# Mutating a nanobody against a GNAT-family acetyltransferase

The target is a RimJ/RimL family protein N-acetyltransferase from Microbacteriaceae, possibly a single domain of it.

Target sequence: MAVPFRGRGLLTEAAHAVVEFGFDSAPAGLGLVRIEWHAYAGNVASARVARRVGFHFEGTLRLGAAGRNGREDDWVAGMLVGDREKSPAWSILP

Starting nanobody, numbered sequentially along the chain: QVKLQESGGGLVQPGGSLRLSCASSVPHFSRFGLGWYRQAPGKQRELVAGISSDGSTYYADSVKGRFTISRDDAKNTVFLQMNSLTTEDTAVYYCNAGLEALGIRLDYWGQGTQVTVSS

All structures and outcomes here are computed rather than measured, so real binding may differ.

## Round 1

Q: What does I104→A do in the binder's CDR3?

A: It is predicted to destabilize the complex severely relative to the template, the best design so far, which here is the starting nanobody. I104 rests against the target's helical A15 and V18 and its loop residue F55. With alanine, no reliable binding arrangement emerges. A methyl group probably cannot fill this hydrophobic space.

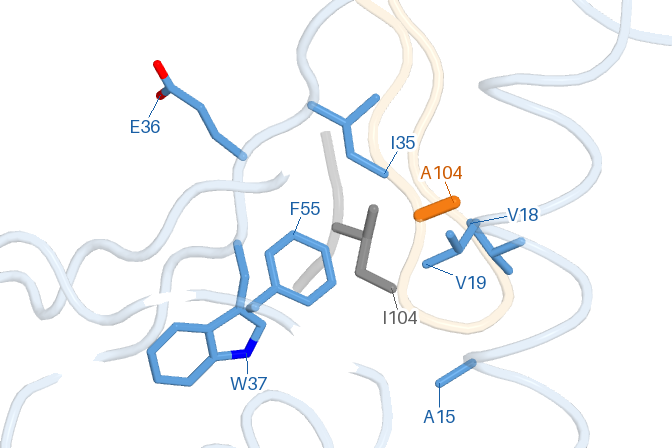
I104→A overlaid on the template's pose near target A15, V18 and F55, with the old side chain gray, the new one orange and target residues blue. Here and below, any dashes link polar atoms that lie close in one sampled model; a bond that most other predictions lack is treated as absent in the text.

## Round 2

Q: How does the neighboring CDR3 mutation R105→E fare?

A: Computed binding goes down. R105 forms a backbone hydrogen bond with the target's strand residue E36 and lies against H38. Glutamate keeps both interactions and adds a hydrogen bond to H38, but brings a negative charge close to E36. Losing arginine's favorable charge, compounded by repulsion, may outweigh the added bond.

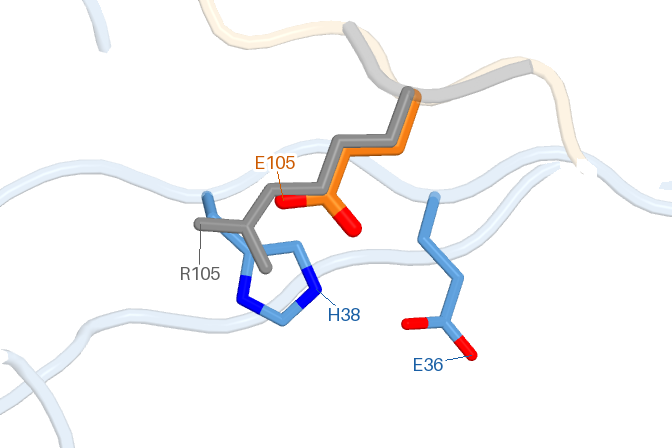
R105→E with target E36 and H38.

## Round 3

Q: What happens with R105→G, which removes the side chain?

A: This variant underperforms in silico. The backbone bond to target E36 survives, but the packing against H38 disappears. Since glycine is uncharged, repulsion cannot be the whole story at this position. Arginine itself seems to contribute, perhaps through its long, positive side chain.

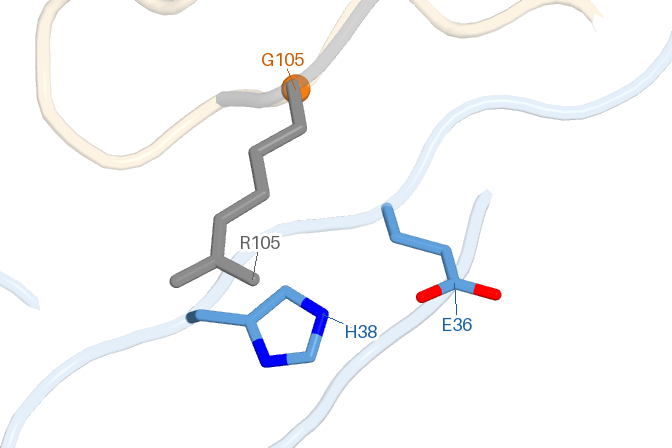
R105→G with target E36 and H38.

## Round 4

Q: What is the effect of L106→S in CDR3?

A: The result is a large predicted loss. L106 nestles among the target's G22 in a helix, L30 and L32 in a loop, and I35 in a strand. The serine variant cannot be placed on the target with confidence. A small polar side chain would leave this oily pocket mostly empty.

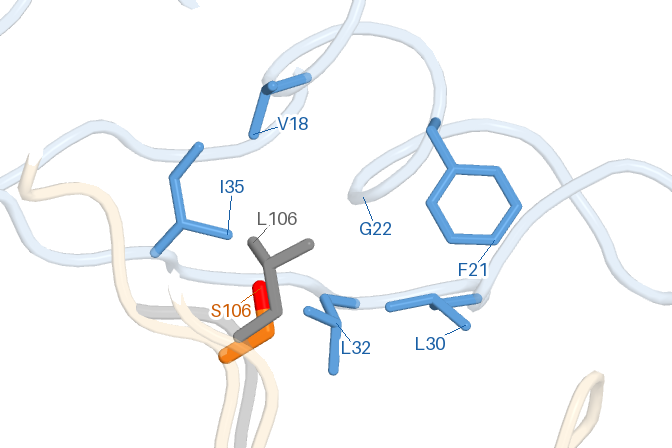
L106→S amid target G22, L30, L32 and I35.

## Round 5

Q: How does the binder respond to L99→E, earlier in CDR3?

A: The calculation disfavors it. L99 only grazes the target's F21 and L30, and glutamate holds no consistent contact. So little packing is lost that the cost may instead come from placing a charge beside a hydrophobic surface.

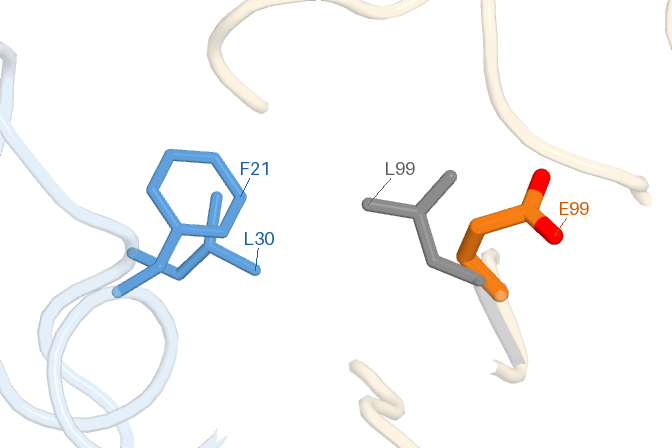
L99→E near target F21 and L30.

## Round 6

Q: What follows from Y108→N at the end of CDR3?

A: Computed binding drops steeply. Y108 lies against the target's L30 and L32 and hydrogen-bonds to the backbone of L30. With asparagine, the modelled complex has no dependable arrangement. Asparagine can form hydrogen bonds too, but probably lacks the reach and broad aromatic face needed to cover these leucines.

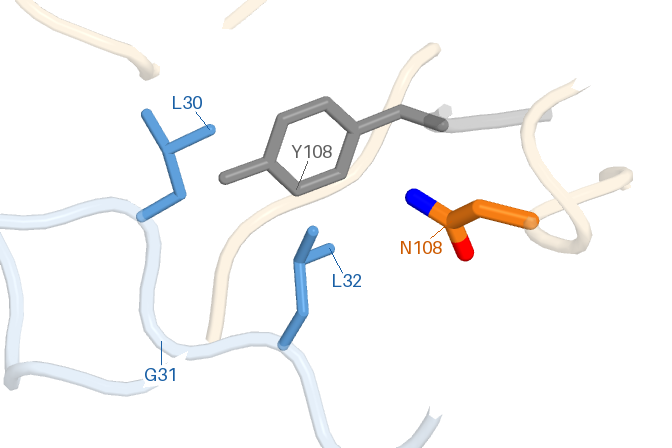
Y108→N overlaid on the template's pose, beside target L30, G31 and L32.

## Round 7

Q: What does L106→T do to the complex?

A: It is strongly disfavored by the calculation. Leucine's fit against target G22, L30, L32 and I35 again gives way to an uncertain placement of the binder. Threonine has one more methyl group than serine, but it is still short and polar, and apparently a poor filler for the pocket.

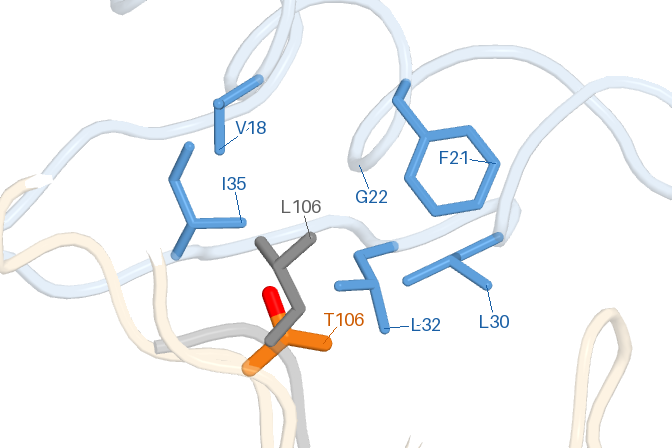
L106→T amid target G22, L30, L32 and I35.

## Round 8

Q: How does L99→Q compare with the template?

A: Computed binding is essentially unchanged, and the template stays. Glutamine brushes the target's F21 and L30 just as leucine does. Because it resembles glutamate in size but is neutral, the loss in round 5 more likely reflects charge than a need for leucine.

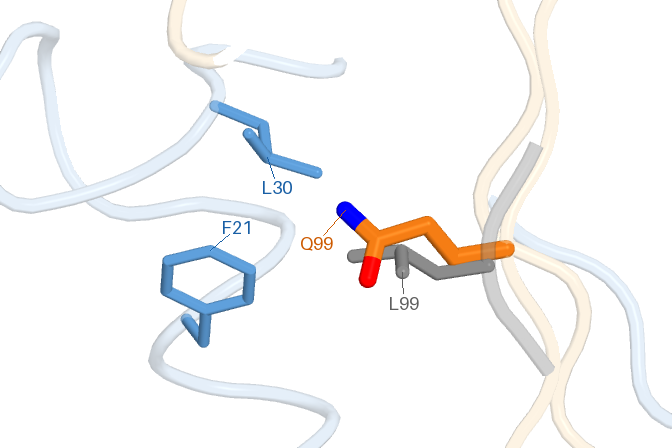
L99→Q near target F21 and L30.

## Round 9

Q: What comes of H28→G in the binder's CDR1?

A: It outperforms the template in silico and is carried forward as the new template. H28 only skims the target's F21, P27 and L30, and glycine makes no lasting contact.

The differences appear elsewhere. Binder V2 and V26 now press against target L30, and binder F32 against target F21. Meanwhile, binder Y108 gives up its hydrogen bond to L30 and its packing on L32. A flexible glycine may let CDR1 and the nearby N-terminus settle closer to this hydrophobic patch.

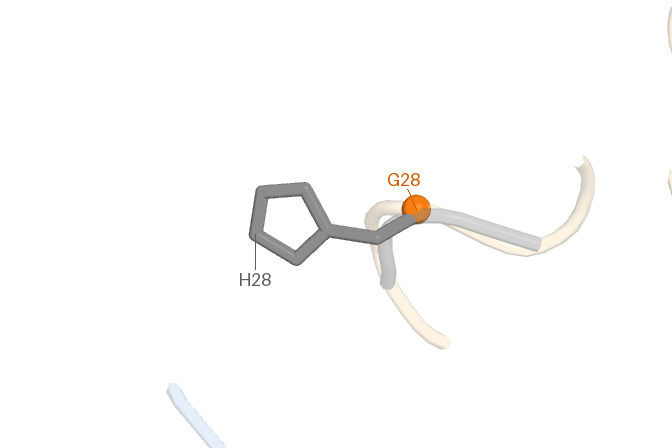
H28→G with the earlier binder overlaid on the new pose and no target residue close enough to be drawn.

## Round 10

Q: What does L102→D change in CDR3?

A: The variant comes out about level in silico and is not kept. L102 sits on the target's helical A14 and A15, whereas aspartate only lightly meets E13, W37 and S46.

The binder also shifts. Its R31 packs against target L10, its L99 against R8, and its G98 forms a backbone hydrogen bond with G7. These contacts may offset the lost packing, so the tie does not show that aspartate suits the original site.

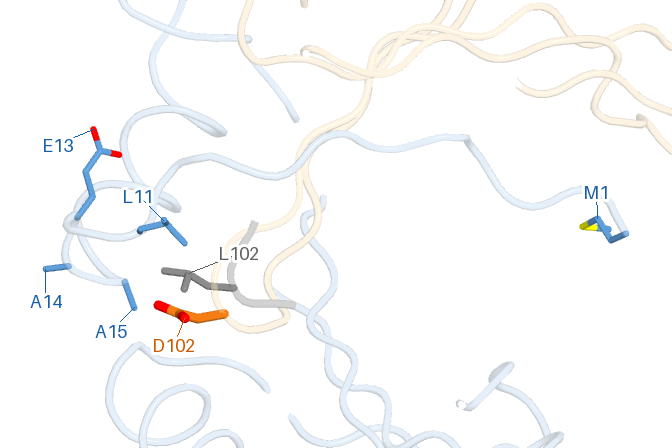
L102→D near target L11, E13, A14 and A15.

## Round 11

Q: How does F32→L fare in CDR1?

A: It is predicted to destabilize the complex. The binder's F32 lies against the target's F21 and L30, while leucine maintains contact with neither. Being hydrophobic is apparently not enough here, and the ring probably supplies the necessary reach and flat surface.

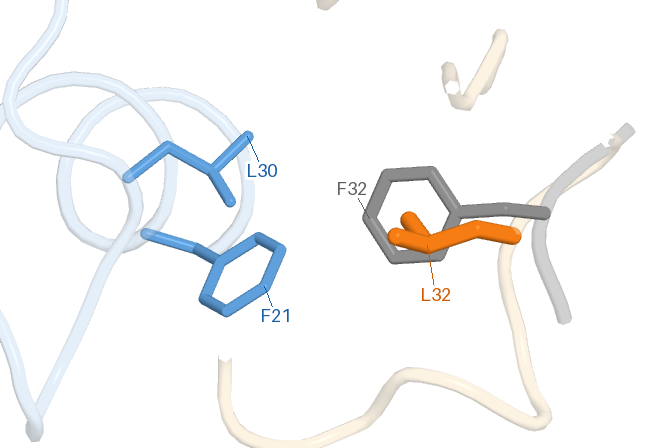
F32→L near target F21 and L30.

## Round 12

Q: What is the outcome of P27→L in CDR1?

A: There is no appreciable predicted gain or loss, so proline stays. The binder's P27 rests against the target's own P27, a loop residue. Leucine makes only glancing contact with that proline and with target F21. This looks like a tolerant edge of the interface, where a larger side chain adds little.

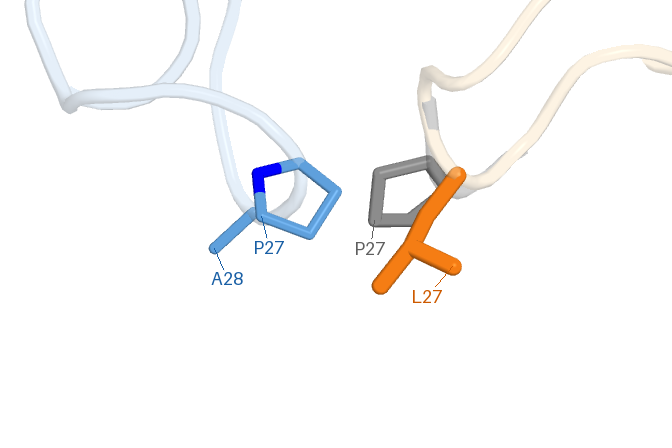
Binder P27→L beside target P27 and A28.

## Round 13

Q: What happens when L106→Y puts an aromatic ring into CDR3?

A: Computed binding falls sharply. In the current template, L106 contacts target V18 and F21 as well as G22, L30, L32 and I35. Tyrosine keeps all but F21 and hydrogen-bonds to the backbone of V18.

Around it, binder P27 gains packing on target L30 and Y108 on L32, but binder V26 loses L30 and I104 loses A15. The ring seems to fit only by disturbing its neighbors, a cost the new bond does not repay.

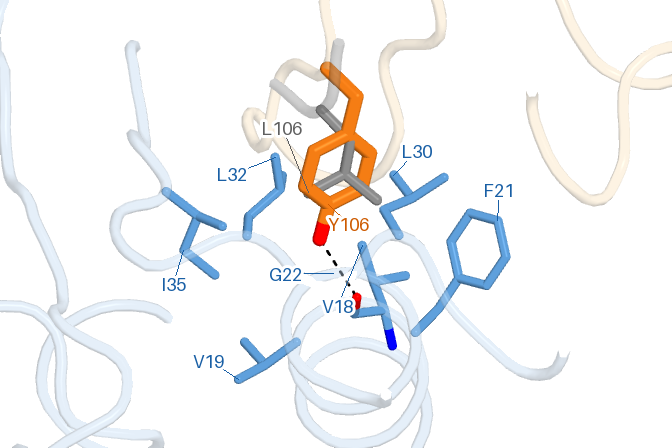
L106→Y amid target V18, F21, G22, L30, L32 and I35.

## Round 14

Q: How does L106→N perform?

A: It underperforms by a wide margin in silico. Asparagine also hydrogen-bonds to the backbone of target V18, but of leucine's packing partners it retains only L30 and L32. Binder Y108 regains contact with L32. Although asparagine is branched much like leucine, its polar amide seems a poor match for the nonpolar pocket.

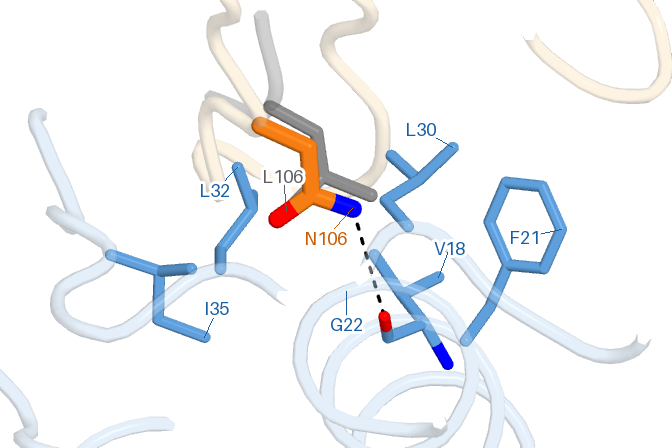
L106→N amid target V18, F21, G22, L30, L32 and I35.

## Round 15

Q: What does the calculation make of L106→W?

A: It predicts a heavy loss. Where leucine fits among target V18, F21, G22, L30, L32 and I35, tryptophan yields no trustworthy complex. Its double ring is probably too bulky. Together, the substitutions here suggest that the pocket selects for both size and nonpolar character.

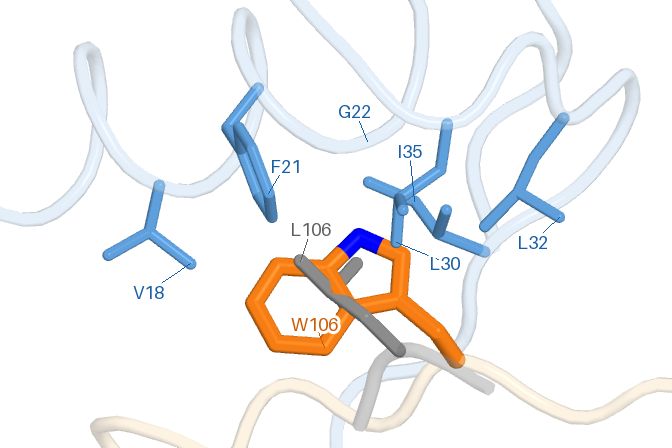
L106→W amid target V18, F21, G22, L30, L32 and I35.

## Round 16

Q: What is the effect of R105→D?

A: The mutation is disfavored by the calculation. Aspartate preserves the backbone bond to target E36 but loses arginine's packing on H38. Glutamate, glycine and aspartate all keep that bond and all fall short, which points to the side chain. None offers a positive charge near the acidic E36.

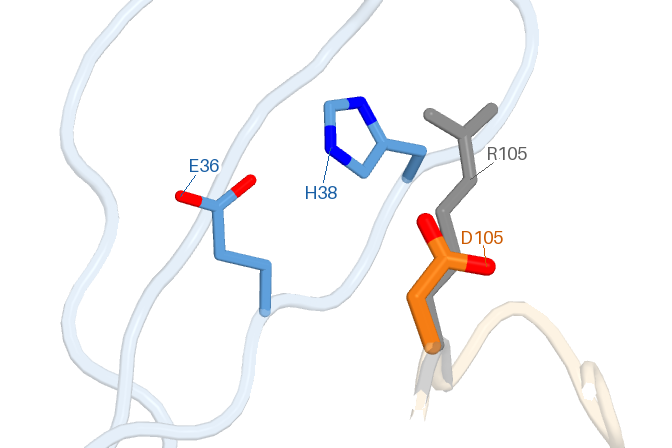
R105→D with target E36 and H38.

## Round 17

Q: What does D107→F do in CDR3?

A: It makes little difference to computed binding and is not adopted. Aspartate and phenylalanine alike have only marginal contact with target L32. The ring finds no new surface to cover, which suggests that this side chain lies largely outside the interface.

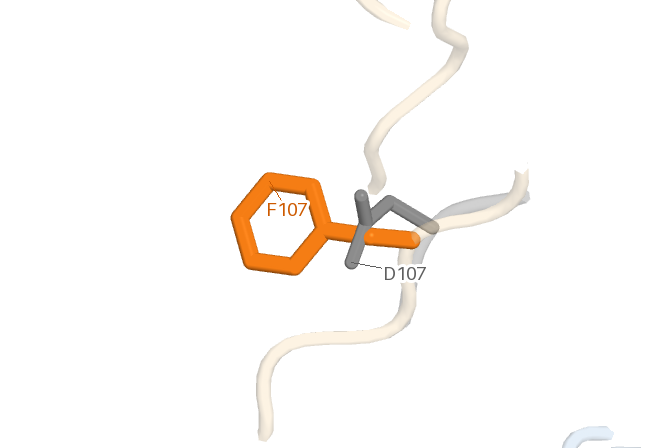
D107→F, with no target residue close enough to be drawn.

## Round 18

Q: And what about D107→E?

A: It brings a predicted gain and becomes the template. Glutamate keeps the negative charge and adds one methylene group, yet it only grazes target L32, as aspartate does. The contacts do not explain the improvement.

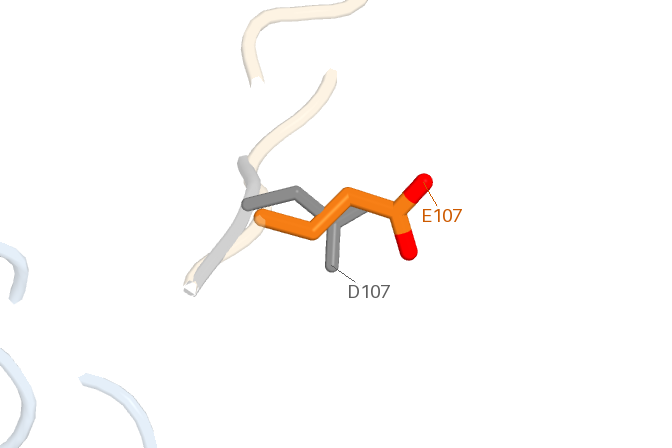
D107→E, with no target residue close enough to be drawn.

## The resulting design

The best design carries H28→G/D107→E. It far outperforms the starting nanobody in silico, and its interface is predicted with confidence.

Final sequence: QVKLQESGGGLVQPGGSLRLSCASSVPGFSRFGLGWYRQAPGKQRELVAGISSDGSTYYADSVKGRFTISRDDAKNTVFLQMNSLTTEDTAVYYCNAGLEALGIRLEYWGQGTQVTVSS

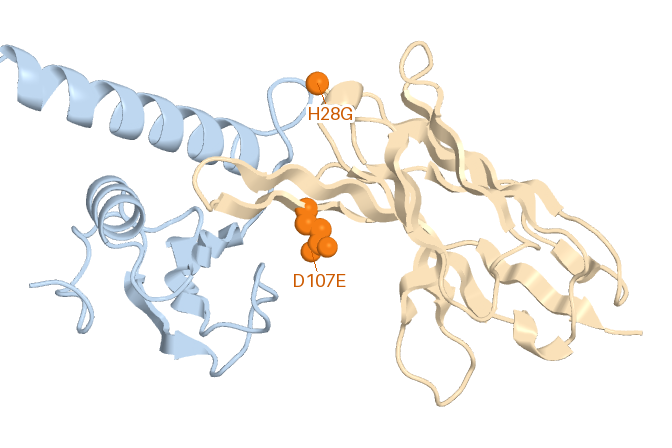
The whole final complex, with the target pale blue, the binder pale orange and the changes H28→G/D107→E as orange spheres.

## What this target wants from a binder

The predictions favor a hydrophobic core supplied by CDR3. Binder position 106 is best served by leucine, in the pocket formed by target V18, F21, G22, L30, L32 and I35. Position 104 favors a substantial nonpolar side chain, here isoleucine, against A15, V18 and F55. Between them, arginine is preferred at 105, where it lies against target H38. The backbones of binder G103 and R105 bond to the target strand at H38 and E36, respectively, while binder A101 and L102 cover the helix.

The calculation also rewards covering the target's F21 and L30. Binder F32 and V26 reach both, and Y108 and V2 lie against L30. V2 also bonds to the backbone of L30, and binder Q1 rests on target G31 and L32. The aromatic residues at 32 and 108 are preferred over the smaller replacements tried. Glycine at 28 and glutamate at 107 are favored despite making little or no direct contact.

The predictions argue against shrinking 104, placing polar or bulky aromatic residues at 106, using glycine or an acidic residue at 105, and putting glutamate at 99. In these models, an extra hydrogen bond does not make up for a side chain of unsuitable size or charge.